Target, the secretion system C-terminal sorting domain-containing protein from Haliscomenobacter (possibly one domain of it): MKHILLYLTLVLFIIPKAIGQTSAKTGNWYALAEADRGTIIEVFPNPTTTHISLTDVQGVQKVVVFNLAGRQMKAFEDIAPDKKFYVGDLPRGIYLVRIMGDKNKVLTTKKISKQ

Starting design, a 94-residue minibinder: ESLLEALEEYLRELRRLIEEEGLTPEELAEGLGMPHPFLQPPEDASEEERRRARELAERIRRRAEELKREYDPEEMVERFLEFLEREIERRRRQ

Here is the predicted structure of the unmutated complex.
Amino acid sequence: MKHILLYLTLVLFIIPKAIGQTSAKTGNWYALAEADRGTIIEVFPNPTTTHISLTDVQGVQKVVVFNLAGRQMKAFEDIAPDKKFYVGDLPRGIYLVRIMGDKNKVLTTKKISKQ
Amino acid sequence: ESLLEALEEYLRELRRLIEEEGLTPEELAEGLGMPHPFLQPPEDASEEERRRARELAERIRRRAEELKREYDPEEMVERFLEFLEREIERRRRQ
């Protein structure tokens, strides 16, 4: 009984990746869409004053902080469990934290408030 | 066609930020004049592709600035999303 549910779940994950035509030359415009790894990566604390961290770093290769205008403000590549990423030098405001995996694939983007 | 895909992804990400991350109309209005990184061409893009991306980004920025002057943030965002949808449809028909 439970194995049938597992098989149905696996079949549903065999989704054809027929997302519009994507070439390797368009890597910077966006990564090919993958199923979200779930919604378990959170950024904390939020609001923050000095540092942010991730609840889960598995598969994360890069964290990039953008202001709302789309300007890259910070980029962090030394990703480790319990790592704190310094943002205390950023002006107060709302920022988008882009969490990226291998080959600049975007895993998720989170909104934070810097106070 | 790659600009079309980038524009579709840009619209999809904006909707996700509103629906899932709770980005408010006021926060969106602050940023809508500047194209998100999804519209930046890749490093190996041709000169023509770069020119087309810049032209599209400039048109998007101008429209956002027009809407910001004429409407409150909620209505401005709604009209901006409609503008992106129309631009996507136009490009799909070409």

At the starting site, the binder's first two helices and nearby loops meet target strands bearing hydrophobic F66, I94 and L96 and polar R98, T109, K110 and K111. Target loops add W29, Y30 and L68 through G70. All structures and binding outcomes here come from computation, not from measurement.

## Design 1: P37D

Problem: Binder loop residue P37 rests against target F66 and G70. How is predicted binding affected by P37D?

Solution: Negatively, so the starting design remains the current lead. No reliable bound structure emerges, but a carboxylate is probably a poor partner for the aromatic ring of F66.

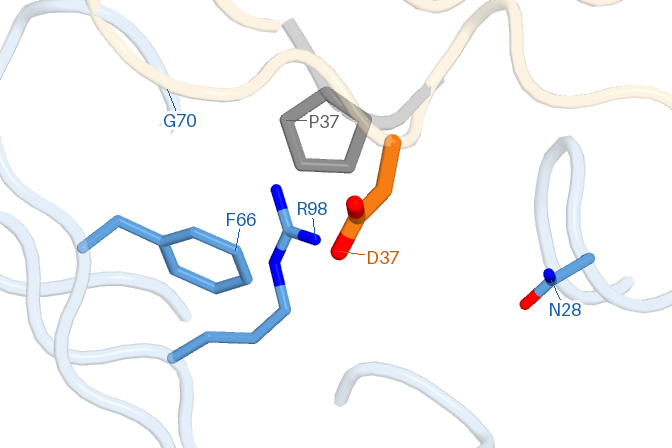
P37D overlaid on the earlier pose, with the old side chain gray, the new one orange, and target N28, F66, G70 and R98 blue. These views use one predicted model apiece and draw its polar contacts as dashes; the description keeps to bonds found in a majority of the models.

## Design 2: L17V

Problem: L17, in the binder's first helix, touches target L96. Is L17V expected to hold the target more firmly than the current lead does?

Solution: No, less firmly, and the mutation is dropped. The variant's placement is uncertain. Valine may be too short to reach L96, and its branching suits a helix less well.

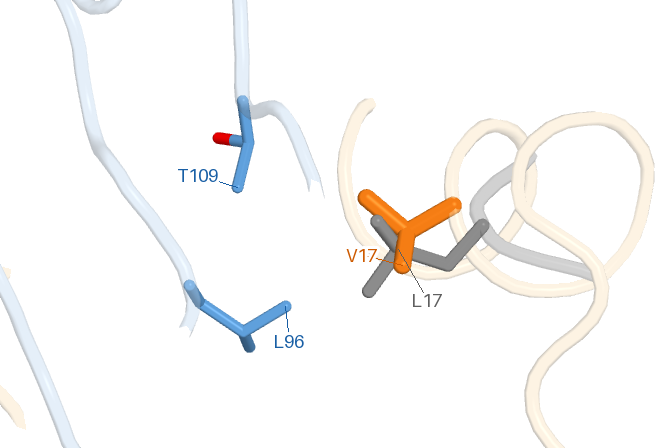
L17V with target L96 and T109.

## Design 3: L17Y

Problem: L17Y puts an aromatic ring where the same binder leucine meets target L96. Can it be regarded as beneficial for modelled engagement?

Solution: No, it is predicted to be detrimental, and leucine stays. The new contacts cannot be assigned with confidence, though tyrosine may be too bulky for this space.

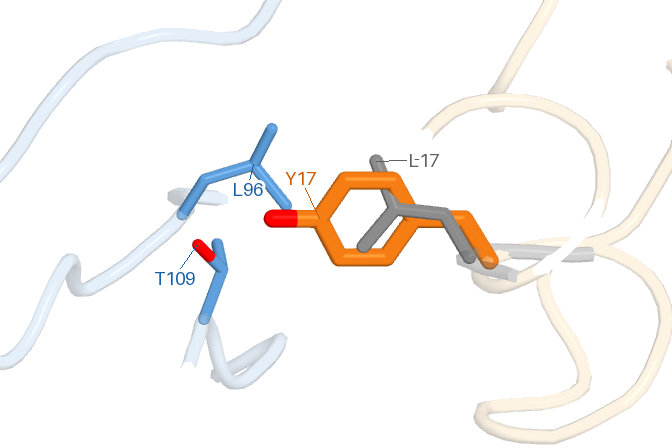
L17Y overlaid on the earlier pose, with target L96 and T109.

## Design 4: L17Q

Problem: L17Q makes the binder's contact with target L96 polar. Is this variant predicted to bind worse?

Solution: Yes, worse, with no dependable pose, so it is discarded. Smaller, larger and polar replacements all lose ground, suggesting that both the shape and the hydrophobicity of leucine matter here.

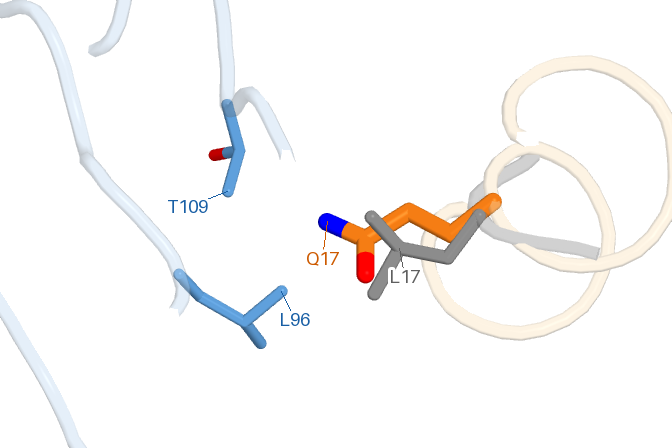
L17Q overlaid on the earlier pose, with target L96 and T109.

## Design 5: E21I, E30D and D44F

Problem: Binder E21 lies against target K110, forms a salt bridge with it and hydrogen-bonds to the K111 backbone. Binder E30 grazes target L68, and binder D44 has no lasting contact. With E21I, E30D and D44F, is the target expected to be bound less or more avidly?

Solution: Less avidly, and none is kept. The complex is not confidently placed. Isoleucine cannot make glutamate's polar bonds, a plausible cause, but the other mutations may contribute.

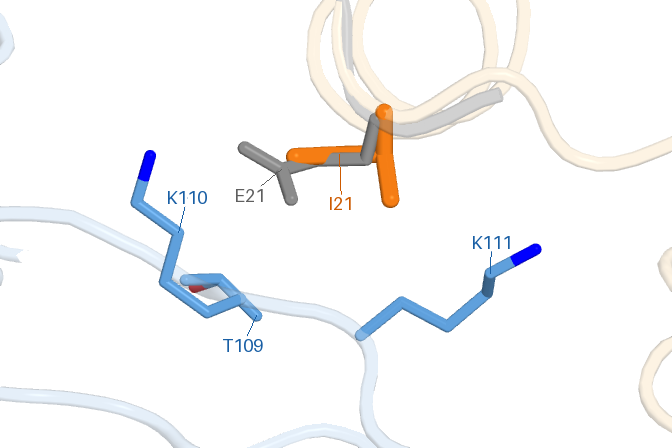
E21I overlaid on the earlier pose, with target T109, K110 and K111.

## Design 6: L23I

Problem: Binder loop residue L23 leans on target K111. Is the L23I variant a stronger predicted binder than the current lead?

Solution: No, weaker, and the lead stands. There is no trustworthy pose to explain why. Isoleucine is similarly hydrophobic, so its branching near the backbone may be what disturbs the loop.

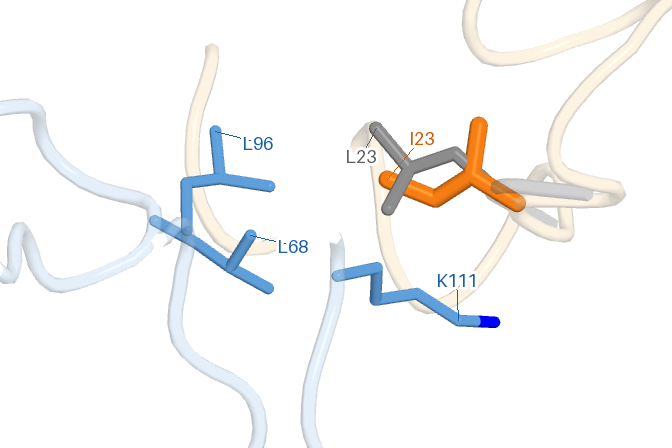
L23I overlaid on the earlier pose, with target L68, L96 and K111.

## Design 7: E9L, P37F and L39F

Problem: E9, in the binder's first helix, has no steady partner. In the binder's loop, P37 meets target F66 and G70, while L39 brushes target W29. How do E9L, P37F and L39F affect predicted binding?

Solution: Very positively, and this becomes the current lead. Binder L9 packs against target Y30 and A33. Binder F37 nestles among target F66, L96, R98 and T109, its backbone hydrogen-bonding to R98, while F39 makes no consistent contact.

The pose shifts, bringing binder R16 near the like charge of target K110 and separating binder L17, M34 and H36 from target L96, A69 and R98, respectively. Added hydrophobic burial probably outweighs these costs, though no single mutation can be credited.

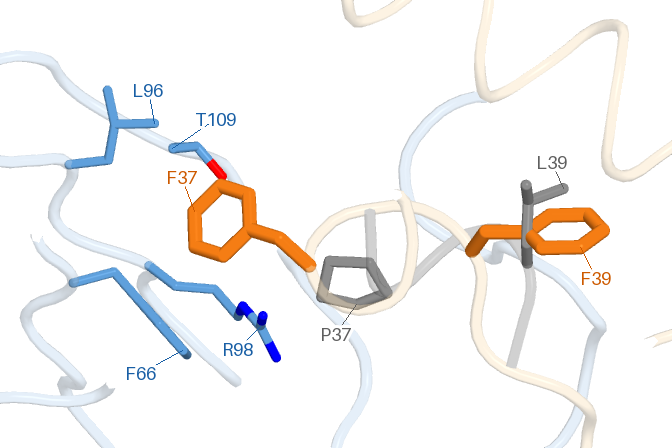
P37F and L39F with target F66, L96, R98 and T109, the old binder overlaid on the new pose.

## Design 8: L3W, R16Q and A57M

Problem: In the binder's first helix, L3 touches target W29, and R16 hydrogen-bonds to the target's T109 backbone near K110. Binder A57, in the third helix, has no stable contact. Do L3W, R16Q and A57M leave the target held more firmly in the model?

Solution: No, far less firmly, and all are dropped. No convincing complex forms. Tryptophan might crowd W29, or glutamine might lose the backbone bond, but their effects cannot be separated.

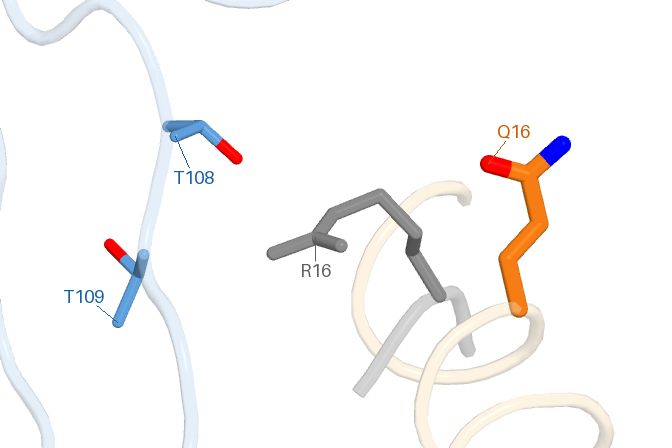
R16Q overlaid on the earlier pose, with target T108 and T109.

## Design 9: L32G

Problem: Binder loop residue L32 makes no sustained contact with the target. Can L32G be considered beneficial for predicted engagement?

Solution: Yes, it is beneficial, and it joins the current lead. G32 has no steady contact either, but the pose shifts and binder M34 settles against target L68 and L96. Binder L23 and E30 lose their packing against target K111 and L68, respectively. Glycine's flexibility may let the loop deliver methionine to this hydrophobic patch.

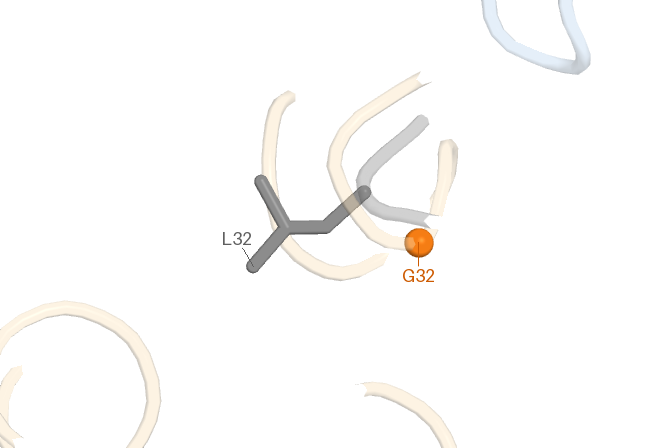
L32G, the old binder overlaid on the new pose, with no target residue near enough to draw.

## Design 10: E21L

Problem: Binder E21 packs and pairs its charge with target K110, and bonds to the K111 backbone. Is the E21L variant expected to bind worse?

Solution: Yes, much worse, so glutamate stays. In a shifted pose, L21 still touches K110, but the salt bridge and hydrogen bond are gone. Packing alone apparently cannot replace them.

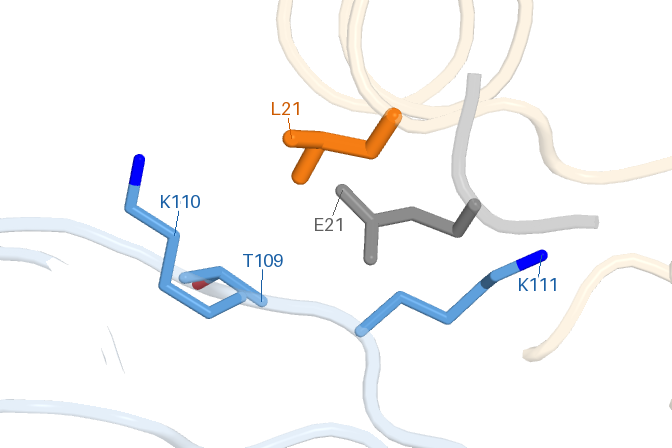
E21L with target T109, K110 and K111.

## Design 11: P41D

Problem: Binder loop residue P41 sits against target W29. Does the modelled P41D variant bind less or more avidly than the current lead?

Solution: About equally avidly, and it is not adopted. The pose moves, and D41 finds no regular partner. This proline's contact with W29 seems dispensable.

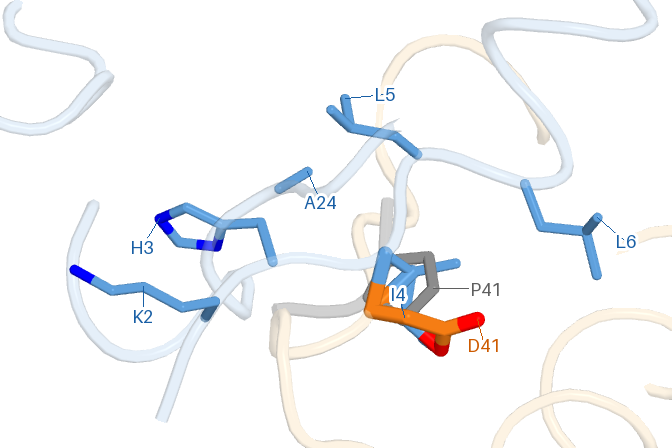
P41D with target K2 through L6 and A24, the old binder overlaid on the new pose.

## Design 12: G22V

Problem: G22, just after the binder's first helix, hydrogen-bonds through its backbone to target K111. Is G22V predicted to make a stronger binder?

Solution: No, a far weaker one, and it is set aside. No reliable pose is found. The turn may need a backbone shape that is easy for glycine and strained for valine.

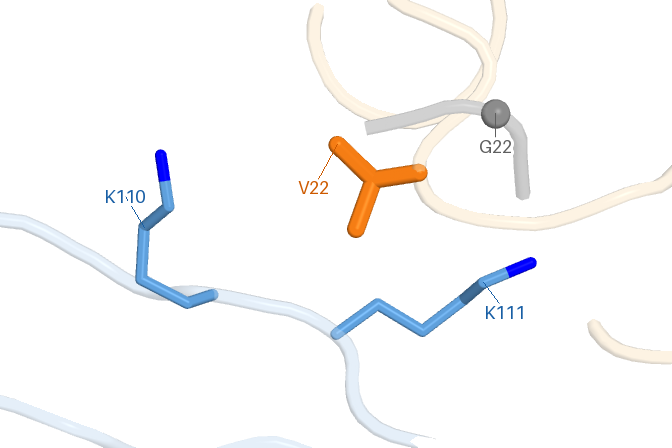
G22V overlaid on the earlier pose, with target K110 and K111.

## Design 13: R15H, E30V and P42N

Problem: Binder R15, in the first helix, lacks a steady contact. Binder E30, in the second, skims target L68, and binder loop residue P42 rests on target N28 and W29. How is computed binding affected by R15H, E30V and P42N?

Solution: Very negatively, so the lead is unchanged. The pose shifts, and none of the new residues keeps hold of the target. Lost proline packing or a less stable helix could contribute, but the contacts do not single out a cause.

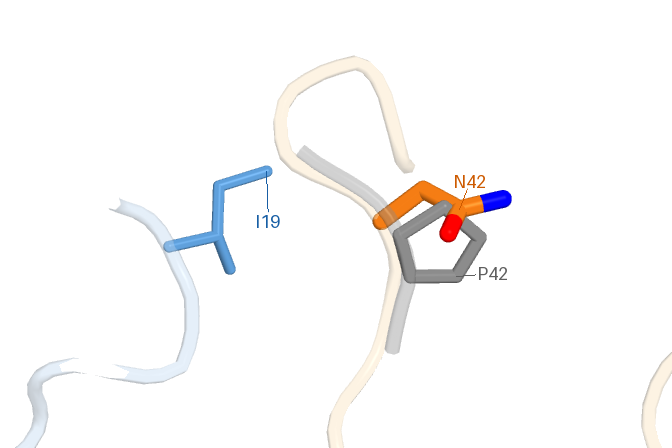
P42N with target I19, the old binder overlaid on the new pose.

## Design 14: G22L

Problem: G22L adds a side chain where the binder's backbone bonds to target K111. Is the target predicted to be bound more firmly?

Solution: No, much less firmly, and glycine is retained. The bound arrangement is uncertain. Leucine lacks valine's branching near the backbone yet also fails, suggesting that the turn needs glycine's small size or conformational freedom.

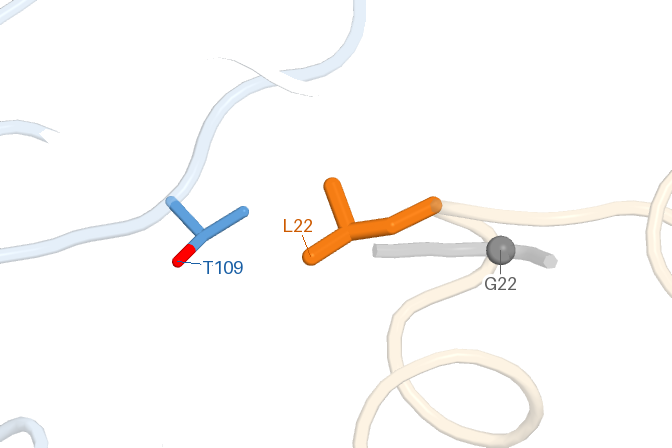
G22L with target T109.

## Design 15: E5V

Problem: E5, in the binder's first helix, only brushes target T26. Can E5V be counted as beneficial for modelled engagement?

Solution: No, it is essentially inconsequential and is not kept. The pose shifts, and V5 has no persistent contact. This position probably lies too near the rim to matter much.

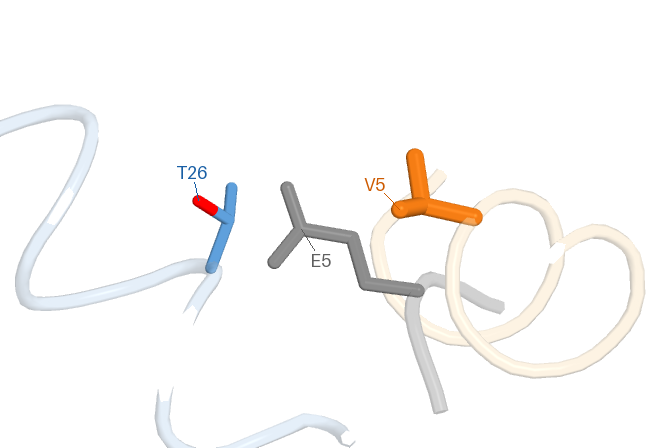
E5V with target T26.

## Design 16: H36D

Problem: Binder loop residue H36, once hydrogen-bonded to target R98, has no steady partner in the current lead. Is the H36D variant predicted to bind worse?

Solution: No, better, and it becomes the current lead. D36 just grazes target A69, while binder P42 loses its contact with target N28. These contacts do not explain the gain. Longer-range attraction to the positively charged site is one possibility.

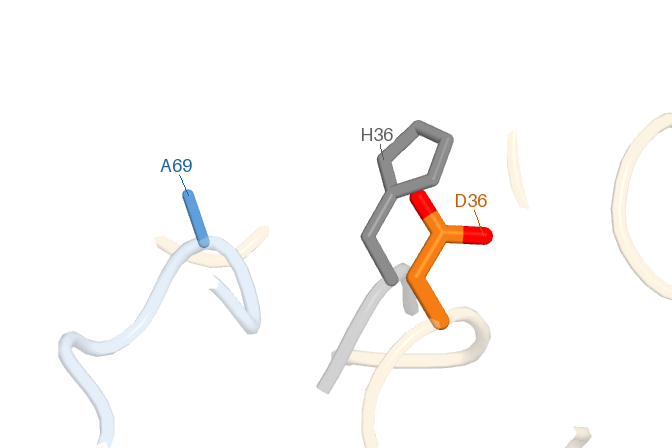
H36D with target A69.

## Design 17: M34Q, P42R and E43Q

Problem: In the binder's loop, M34 lies against target L68 and L96, P42 meets target G27 and W29, and E43 has no regular contact. Are M34Q, P42R and E43Q expected to make it bind less or more avidly?

Solution: Less avidly, and none is carried forward. In a different pose, binder Q34 hydrogen-bonds to the backbone of target L68, and binder R42 lightly touches target I14, I15 and W29. Binder Q43 remains unengaged. Losing methionine's hydrophobic packing may matter, although that mutation is not tested alone.

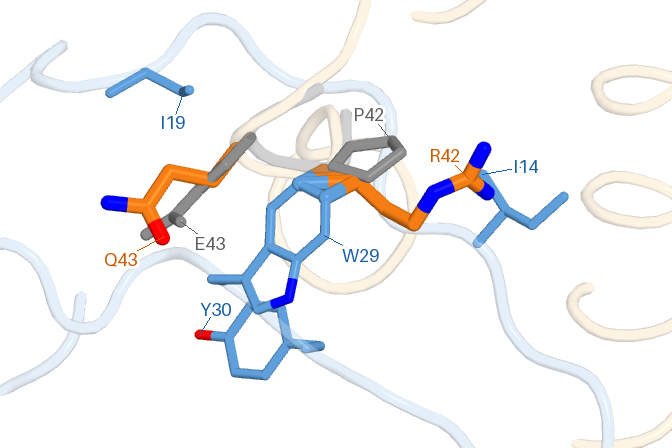
P42R and E43Q with target I14, I19, W29 and Y30, the old binder overlaid on the new pose.

## Design 18: P42D

Problem: P42D replaces the binder proline lying against target G27 and W29. Is this variant a stronger binder in the model?

Solution: No, roughly equivalent, so proline stays. The pose adjusts, leaving D42 in glancing contact with target N28. Proline appears unnecessary here, which cautions against blaming its loss for designs 13 and 17.

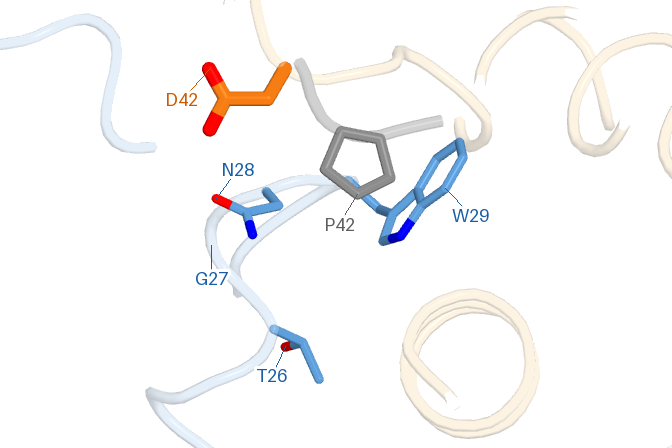
P42D with target T26, G27, N28 and W29.

## What the target wants

The best design overall is design 16, which carries E9L, L32G, H36D, P37F and L39F. It is predicted to bind far better than the starting design, with a confidently modelled interface.

Final sequence: ESLLEALELYLRELRRLIEEEGLTPEELAEGGGMPDFFFQPPEDASEEERRRARELAERIRRRAEELKREYDPEEMVERFLEFLEREIERRRRQ

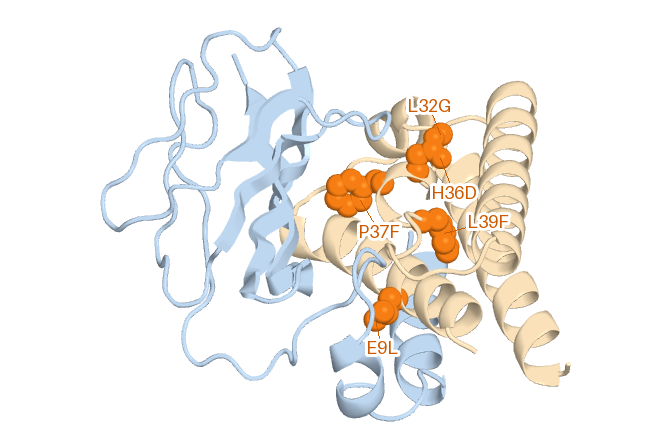
The final complex, with the target pale blue, the binder pale orange and side chains that differ from the start as orange spheres.

The predictions favor a polar anchor beside a well-covered hydrophobic patch. At the anchor, glutamate at binder position 21 pairs with target K110 and bonds to the K111 backbone, and glycine at 22 bonds to K111. Binder E27 adds a salt bridge to K111, though it is never varied. Leucine is preferred at binder positions 17 and 23, at least in the starting design.

Over the patch, the favored designs put binder F37 against target F66 and L96, and binder M34 against target L68 and L96. Neither is tested alone, and F37 arrives together with L9 and F39. Glycine at 32 and aspartate at 36 each improve predicted binding with little direct contact. Binder L3, A6, P41, P42 and A53 surround target W29, although either proline can give way to aspartate with little effect.

The predictions argue against a hydrophobic residue at binder position 21, a bulky side chain at 22, reshaping the leucines at 17 and 23, and aspartate at 37.